Engineer: The most distinctive residue at this site is a methionine, a greasy side chain exposed on a helix that otherwise bristles with acids. The helix belongs to a HicB family antitoxin from Paenibacillus, part of a type II toxin-antitoxin system, in which the antitoxin neutralizes its partner toxin. The shown sequence may be one domain of it. The binder is a nanobody, and each chain is numbered sequentially from its first residue, so the numbers follow no antibody scheme.

Target sequence: MQDIKFQVLFEIDQSEKNVTAYIPALRLGAKGDTIEEARENALDLIEMEYEAALSQGRQIPQHTAFMEVLTMPAKKTINI

Starting nanobody: QVKLEESGGGLVQAGGSLRLSCAASGRTDSIKVMGWFRQTPGKERELVAAIRLSSGSAHYADSVKGRFTISRDNAKSTVYLQMNSLKPEDTAVYYCAARDALTKELYWGPGTQVTVSS

Predicted structure:
Amino acid sequence: MQDIKFQVLFEIDQSEKNVTAYIPALRLGAKGDTIEEARENALDLIEMEYEAALSQGRQIPQHTAFMEVLTMPAKKTINI
Amino acid sequence: QVKLEESGGGLVQAGGSLRLSCAASGRTDSIKVMGWFRQTPGKERELVAAIRLSSGSAHYADSVKGRFTISRDNAKSTVYLQMNSLKPEDTAVYYCAARDALTKELYWGPGTQVTVSS
């Protein structure tokens, strides 16, 4: 059996002190207090959606996203 | 070997609230995640909310975030979906689902109709 791969974007939310794991192919996000918890919760959602899709005879699109770094010109002084 | 029974569906006016319940029975010791799907005629069944039973961590579809709350009562083997600020587009059959971590199967309830009139 081949492994099925899903792209996941992790974001740290400092204001709420949690981590979001967004799954582009499903348009769903899972949350956790840590990256590990968010990953585990994202896997739970992936498994539920995959089994639901199989039971309905539908496919989940894969490779629907990519990450790119864009550069913005700045005037030399950055207050970040 | 896992049986799910939903309750709490019905007819409600837009802006109103409903609370769905899903009681799990049978061999529930390996159920890790429970959640709610919904389906309108001619559309695919979509995940609305899910909760990890051990931690209570809840997850929501963007379309219901801020309006719906999933919760669990492990002593009663029951999950709830509190639906507030209901809209006509929330009209659907709502299905309880449970994923068995041992068998890796997804169990479904029979579904409960929610109808939101304007």

Analyst: The methionine is Met48 of the target. Around it on the helix lie Glu40, Asp44, Glu47, Glu49 and Glu51, and beside the helix runs a strand with Leu28, Gly29, Ala30 and Lys31. Every structure and every outcome discussed here comes from computation, not from measurement, so whether any of these designs really binds is unknown. Each variant is built on the incumbent, the best design so far, and judged against it.

Engineer: The first variant is V33N, in the nanobody's CDR1. It replaces a greasy side chain with a polar one of similar size. How does it fare?

Analyst: It ranks far better than the starting design and becomes the incumbent. The start has no reliably predicted placement on the target, so Val33 has no contacts to compare. In the new model, Asn33 hydrogen-bonds to the target's Asp44 and rests against Asp44 and Met48. A likely reason is that an amide can satisfy an acid where valine cannot.

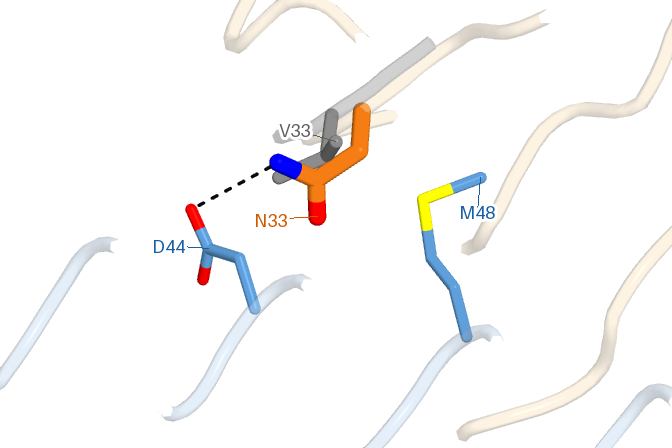
Close-up of V33N with the target's Asp44 and Met48; the old side chain is gray, the new one orange and the target's residues blue. Each close-up shows one of several predicted models, with close polar atoms joined by dashes; the discussion ignores those that don't recur across predictions.

Engineer: Next is G35T + R52Y + L106W, one substitution in each CDR. Glycine gains a side chain, arginine becomes tyrosine, and leucine becomes the much larger tryptophan.

Analyst: This variant ranks far worse, so the incumbent stays. In the incumbent, Gly35 only grazes Met48, while Leu106 lies against Glu51 and Ala52. Arg52 does much more: it forms salt bridges with Glu40 and Asp44 and hydrogen bonds to Asn41 and to the backbone of Glu40. The variant has no trustworthy pose, so no new contacts can be read. Tyrosine cannot replace arginine's positive charge, which may matter, but three changes came together and none can be singled out.

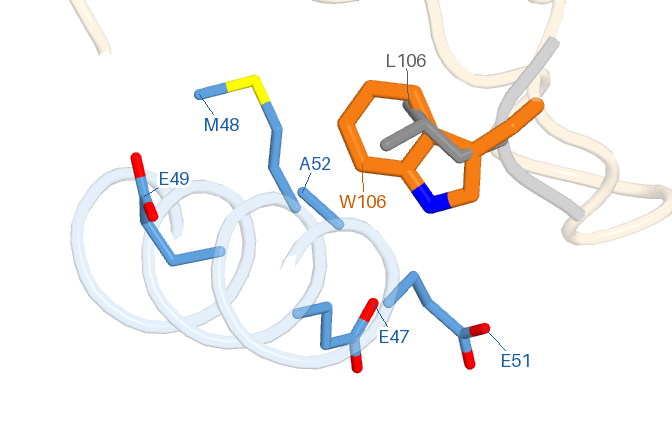
Close-up of L106W with the target's Glu47, Met48, Glu49, Glu51 and Ala52.

Engineer: The same three positions change again in G35I + R52H + L106A. This time position 35 gets a bulky greasy residue, 52 a histidine and 106 a very small side chain.

Analyst: By the model, it is much less likely to bind than the incumbent, which is kept. The contacts at stake are those just described, and again the prediction settles on no dependable arrangement. Histidine is shorter than arginine and usually carries less charge, so it is probably a weaker partner for Glu40 and Asp44. Alanine also offers less surface than leucine to Glu51 and Ala52. The variant does not separate these effects.

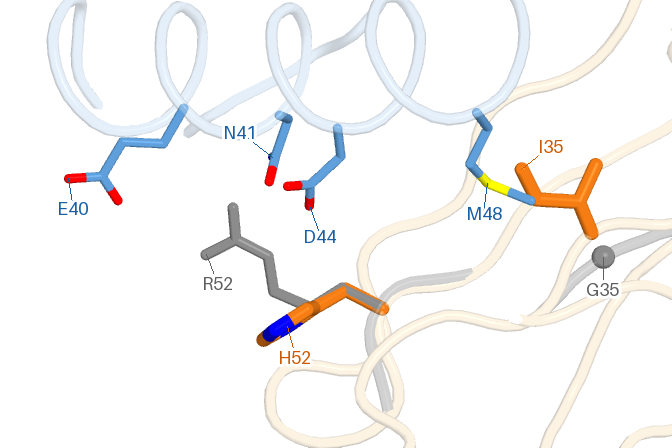
Close-up of R52H and G35I, laid onto the earlier design's pose, with the target's Glu40, Asn41, Asp44 and Met48.

Engineer: Now N33D + R52E + H59Y. Two substitutions bring in acids, in CDR1 and CDR2, and the third exchanges one aromatic ring for another in CDR2.

Analyst: The ranking falls a long way, and the incumbent remains in place. It has Asn33 bonded to Asp44, Arg52 bridging Glu40 and Asp44, and His59 lying against the target's Ala30, Asn41 and Leu45. None of this can be traced in the variant, whose placement is too uncertain. The plainest inference is charge: Asp33 and Glu52 would both bring negative charge to an already negative stretch of helix. The part played by Tyr59 stays unknown.

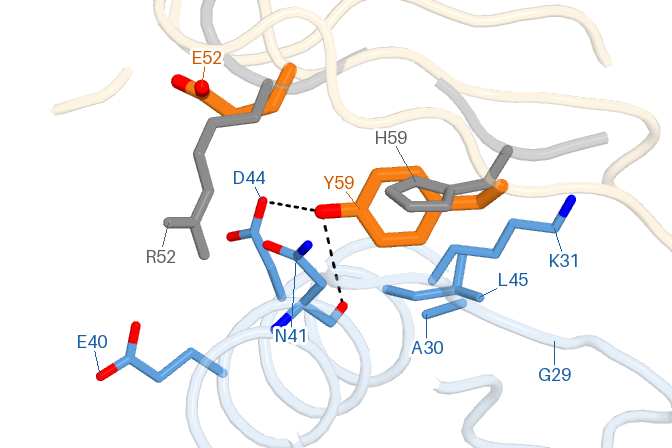
Close-up of H59Y and R52E with the target's Gly29, Ala30, Lys31, Glu40, Asn41, Asp44 and Leu45.

Engineer: R52Q comes alone. Glutamine is still polar and can still hydrogen-bond, but it has no charge.

Analyst: It ranks far worse, and here the loss belongs to a single substitution. Arg52 of the incumbent has its salt bridges to Glu40 and Asp44 along with its hydrogen bonds around Glu40 and Asn41; with Gln52 the model no longer commits to a binding mode. Since glutamine keeps the polarity and loses the charge, the positive charge is probably what counts. The incumbent is unchanged.

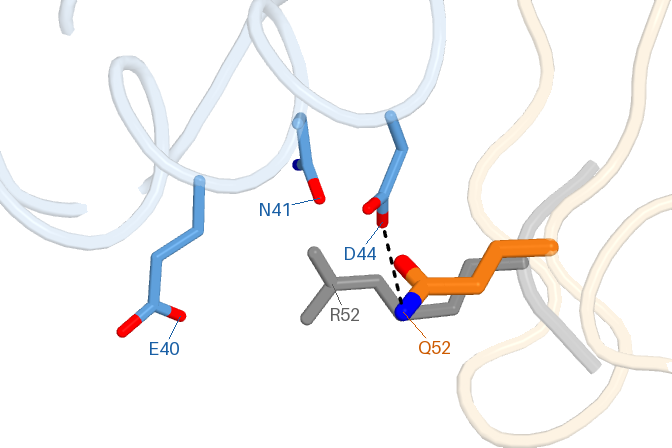
Close-up of R52Q with the target's Glu40, Asn41 and Asp44.

Engineer: S57N + H59R + R99K touches two CDR2 positions and one in CDR3. The last substitution keeps a positive charge.

Analyst: The variant is far less likely to bind, by the model, and is not carried forward. Before the change, Ser57 makes only slight contact with Glu37 and Asn41, His59 covers Ala30, Asn41 and Leu45, and Arg99 forms salt bridges with Asp44 and Glu47 while lying along Glu47 and Met48. Afterwards there is no pose to trust. Lys99 preserves the charge, so loss of charge is not the explanation, and the contacts do not show which substitution does the harm.

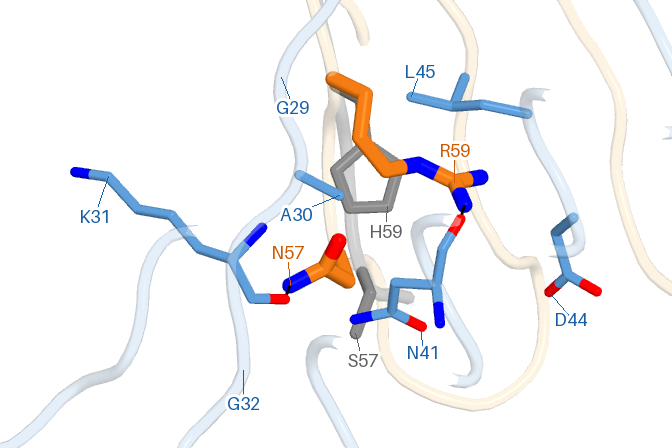
Close-up of H59R and S57N with the target's Gly29, Ala30, Lys31, Gly32, Asn41, Asp44 and Leu45.

Engineer: K32R + R52E + S57T follows. One positive residue is swapped for another in CDR1, while CDR2 gets a charge reversal and a slightly larger hydroxyl residue.

Analyst: Another far worse ranking, and the incumbent holds. Its Lys32 makes a salt bridge with Asp44, Arg52 pairs with Glu40 and Asp44, and Ser57 has only marginal contact with Glu37 and Asn41. The variant yields no convincing complex. Glu52 would set an acid against acids, which is a reasonable suspect, though the other two substitutions are not cleared.

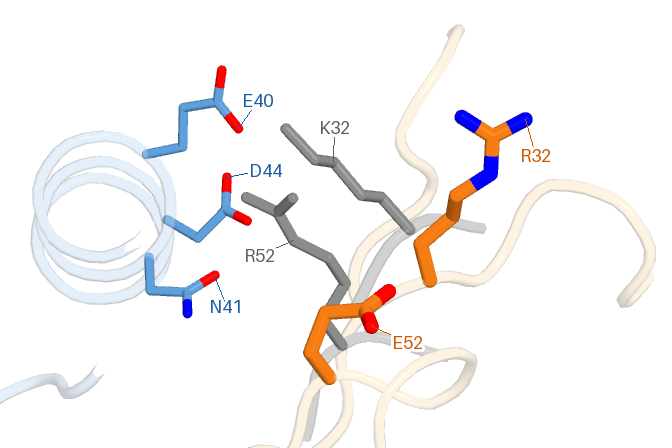
Close-up of R52E and K32R with the target's Glu40, Asn41 and Asp44.

Engineer: What about S57H + K104D + L106Q? It puts a ring in CDR2, and in CDR3 an acid and a polar side chain about as long as leucine.

Analyst: It ranks about the same as the incumbent, which therefore stays. His57 turns a faint contact into hydrogen bonds with Asn41 and the backbone of Lys31. Gln106 gives up Ala52 but touches Met48 and Glu51 and hydrogen-bonds to the backbone of Met48. The nanobody's Phe37 also reaches Met48. On the other side, Asp104 sits near Glu47 with the same charge, Asn33 loses its contact with Met48, and Arg99 loses its salt bridge with Asp44. Gains and losses may roughly cancel.

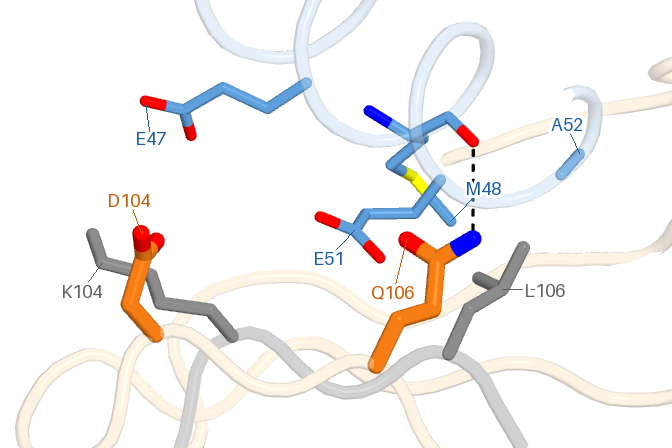
Close-up of L106Q and K104D with the target's Glu47, Met48, Glu51 and Ala52.

Engineer: L102V is a single, modest trim in CDR3, from one greasy residue to a smaller one.

Analyst: It makes no real difference to the ranking, and the incumbent is retained. Neither Leu102 nor Val102 has a lasting contact with the target, which fits a neutral result.

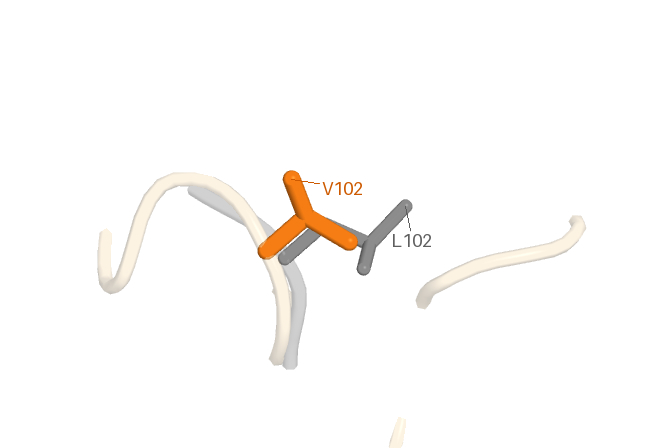
Close-up of L102V, with no target residue close enough to be drawn.

Engineer: L106V makes a similar trim elsewhere in CDR3, again as a lone substitution.

Analyst: This one ranks far worse, so the incumbent stands. Leu106 lies against Glu51 and Ala52, and with Val106 the predicted placement falls apart. Valine is just as greasy but shorter, so reach is the likelier issue. That also fits the earlier variant in which the longer Gln106 was tolerated.

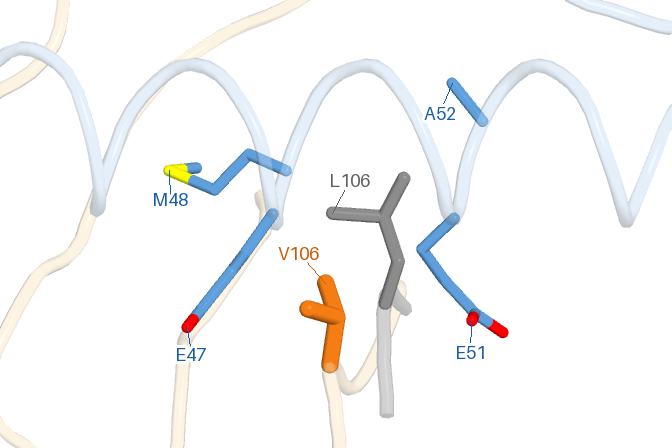
Close-up of L106V with the target's Glu47, Met48, Glu51 and Ala52.

Engineer: M34L + A58G + L106F changes one residue in each CDR. The CDR3 substitution brings in a larger, aromatic side chain.

Analyst: The variant ranks better and becomes the new incumbent. Leu34 brushes Met48 just as Met34 did, and position 58 has no steady contact before or after. Phe106 keeps Glu51 and Ala52 and adds Met48, plausibly because its ring offers more greasy surface. Elsewhere, Phe37 now meets Met48, and His59 gains contact with Lys31 and a hydrogen bond to its backbone, while Arg99 loses its salt bridge with Asp44. The new contacts make Phe106 a candidate for the gain, but no variant isolates it.

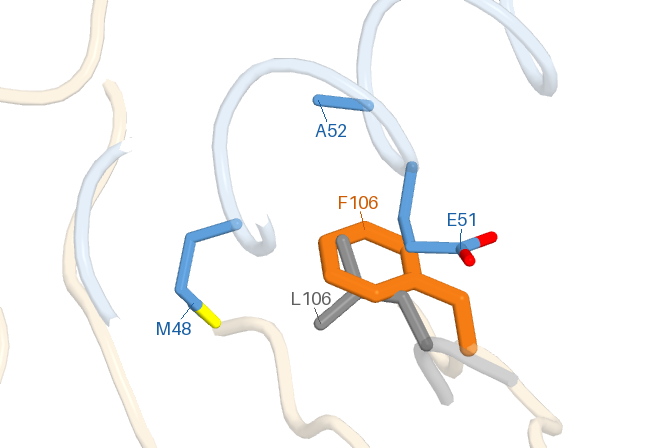
Close-up of L106F with the target's Met48, Glu51 and Ala52.

Engineer: On this incumbent, F106K puts a long, positively charged side chain at the same CDR3 position, close to the acidic helix.

Analyst: It ranks far worse, and the incumbent is kept. Phe106 covers Met48, Glu51 and Ala52; Lys106 leaves the model without a settled pose. A nearby acid might seem to invite lysine, but the greasy contact with Met48 and Ala52 probably matters more here.

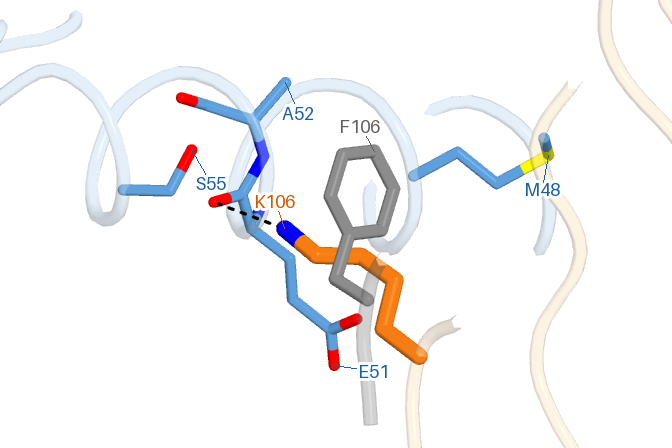
Close-up of F106K with the target's Met48, Glu51, Ala52 and Ser55.

Engineer: R52Y + S57T + K104H removes a charge in CDR2, enlarges its neighbor slightly and places a histidine in CDR3.

Analyst: By the model, this variant is far less likely to bind, and it is dropped. In the incumbent, Arg52 has salt bridges with Glu40 and Asp44, Ser57 lightly meets Lys31 and Asn41, and Lys104 just reaches Glu51. No reliable complex remains to compare. Tyrosine's missing positive charge is the obvious concern, but the substitutions arrive together.

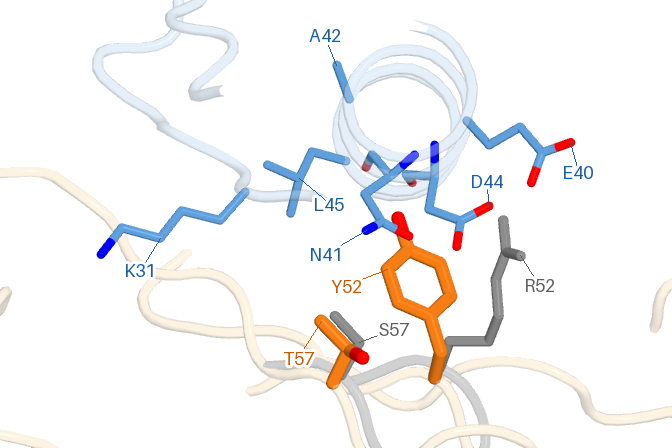
Close-up of R52Y and S57T, laid onto the earlier design's pose, with the target's Lys31, Glu40, Asn41, Ala42, Asp44 and Leu45.

Engineer: K32L + L102V + E105A takes a positive charge out of CDR1 and a negative one out of CDR3, and also includes the valine seen earlier.

Analyst: It ranks better and takes over as the incumbent. Lys32 had a salt bridge with Asp44, whereas Leu32 only skims that residue. Arg99, however, regains its own salt bridge with Asp44, which may make up for the loss. Positions 102 and 105 have no steady contact either way, so the contacts do not fully explain the gain or assign it to one substitution.

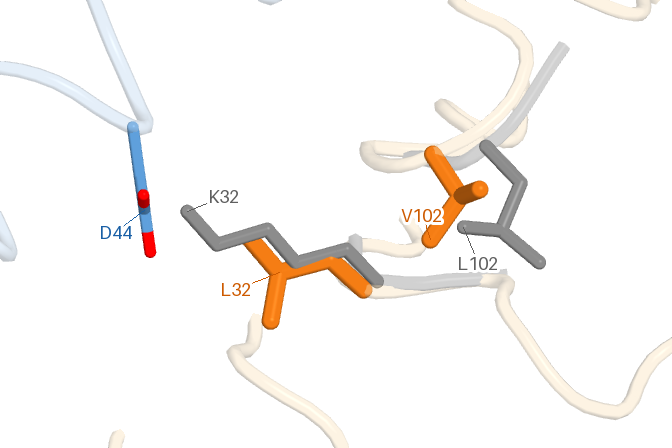
Close-up of K32L and L102V with the target's Asp44.

Engineer: R52L + S57N + A97T puts a greasy residue at 52, an amide at 57 and a slightly larger polar residue at 97 in CDR3.

Analyst: The result is a far worse ranking, with the incumbent unchanged. Arg52 bridges Glu40 and Asp44, Ser57 has minor contact with Lys31 and Asn41, and Ala97 lightly touches Met48. The variant has no believable pose. Leucine cannot form a salt bridge, which is a probable cause, though not an isolated one.

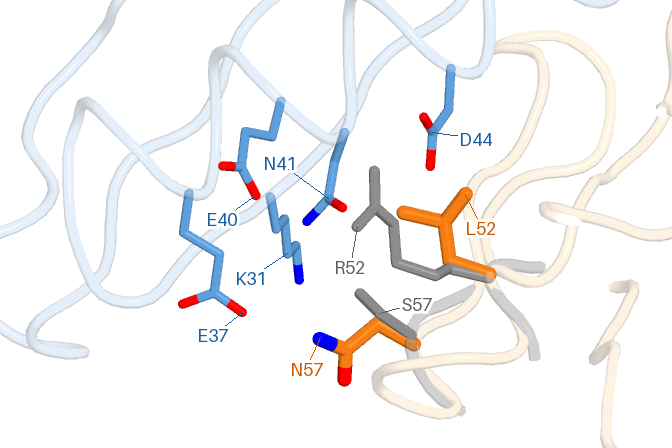
Close-up of R52L and S57N, laid onto the earlier design's pose, with the target's Lys31, Glu37, Glu40, Asn41 and Asp44.

Engineer: H59L stands alone in CDR2, exchanging a polar ring for a greasy side chain.

Analyst: It ranks far worse, and the incumbent remains. His59 nestles among Ala30, Lys31, Asn41 and Leu45 and hydrogen-bonds to the backbone of Lys31. With Leu59 the model finds no firm placement. Leucine could still offer greasy contact but not the hydrogen bond, so the polar ring is probably needed.

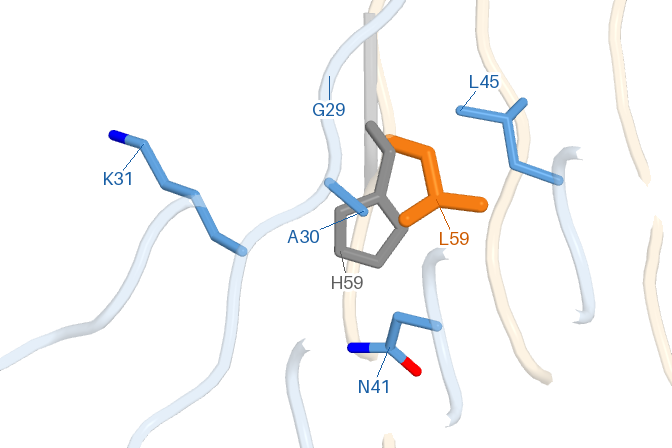
Close-up of H59L with the target's Gly29, Ala30, Lys31, Asn41 and Leu45.

Engineer: Which design stands at the end, and what does it carry?

Analyst: The best is the K32L + L102V + E105A variant, which also carries V33N and M34L + A58G + L106F. It ranks far better than the start, with a confidently predicted interface.

Final nanobody: QVKLEESGGGLVQAGGSLRLSCAASGRTDSILNLGWFRQTPGKERELVAAIRLSSGSGHYADSVKGRFTISRDNAKSTVYLQMNSLKPEDTAVYYCAARDAVTKAFYWGPGTQVTVSS

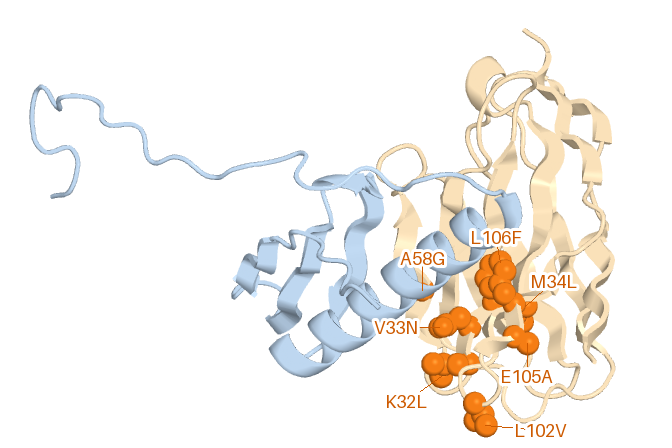
The whole final complex, with the target pale blue, the binder pale orange and the side chains that differ from the start shown as orange spheres.

Engineer: So what does this target want from a binder?

Analyst: The predictions favor a positive charge at nanobody position 52, facing Glu40 and Asp44. Losing it alone is costly, and every variant that replaces Arg52 falls far behind. They favor a small polar amide at 33 for Asp44, and a histidine at 59 for the strand around Lys31. Leucine fails there by itself; tyrosine and arginine fail only in company, so they are less clearly excluded.

Position 106 calls for reach and greasy surface over Met48 and Ala52. Phenylalanine appears in the best design, valine and lysine each fail alone, and glutamine holds level in company. Arg99 adds salt bridging to Asp44 and contact with Met48, while Lys32 seems dispensable in the final setting.

The framework contributes too, though none of it was varied: Glu44 of the nanobody pairs with the target's Arg58, Asp62 hydrogen-bonds to Tyr22, and Trp108 hydrogen-bonds to Ser55 and covers Ala52. What to avoid, by these predictions, is an uncharged residue at 52 and, more tentatively, new acids facing the helix.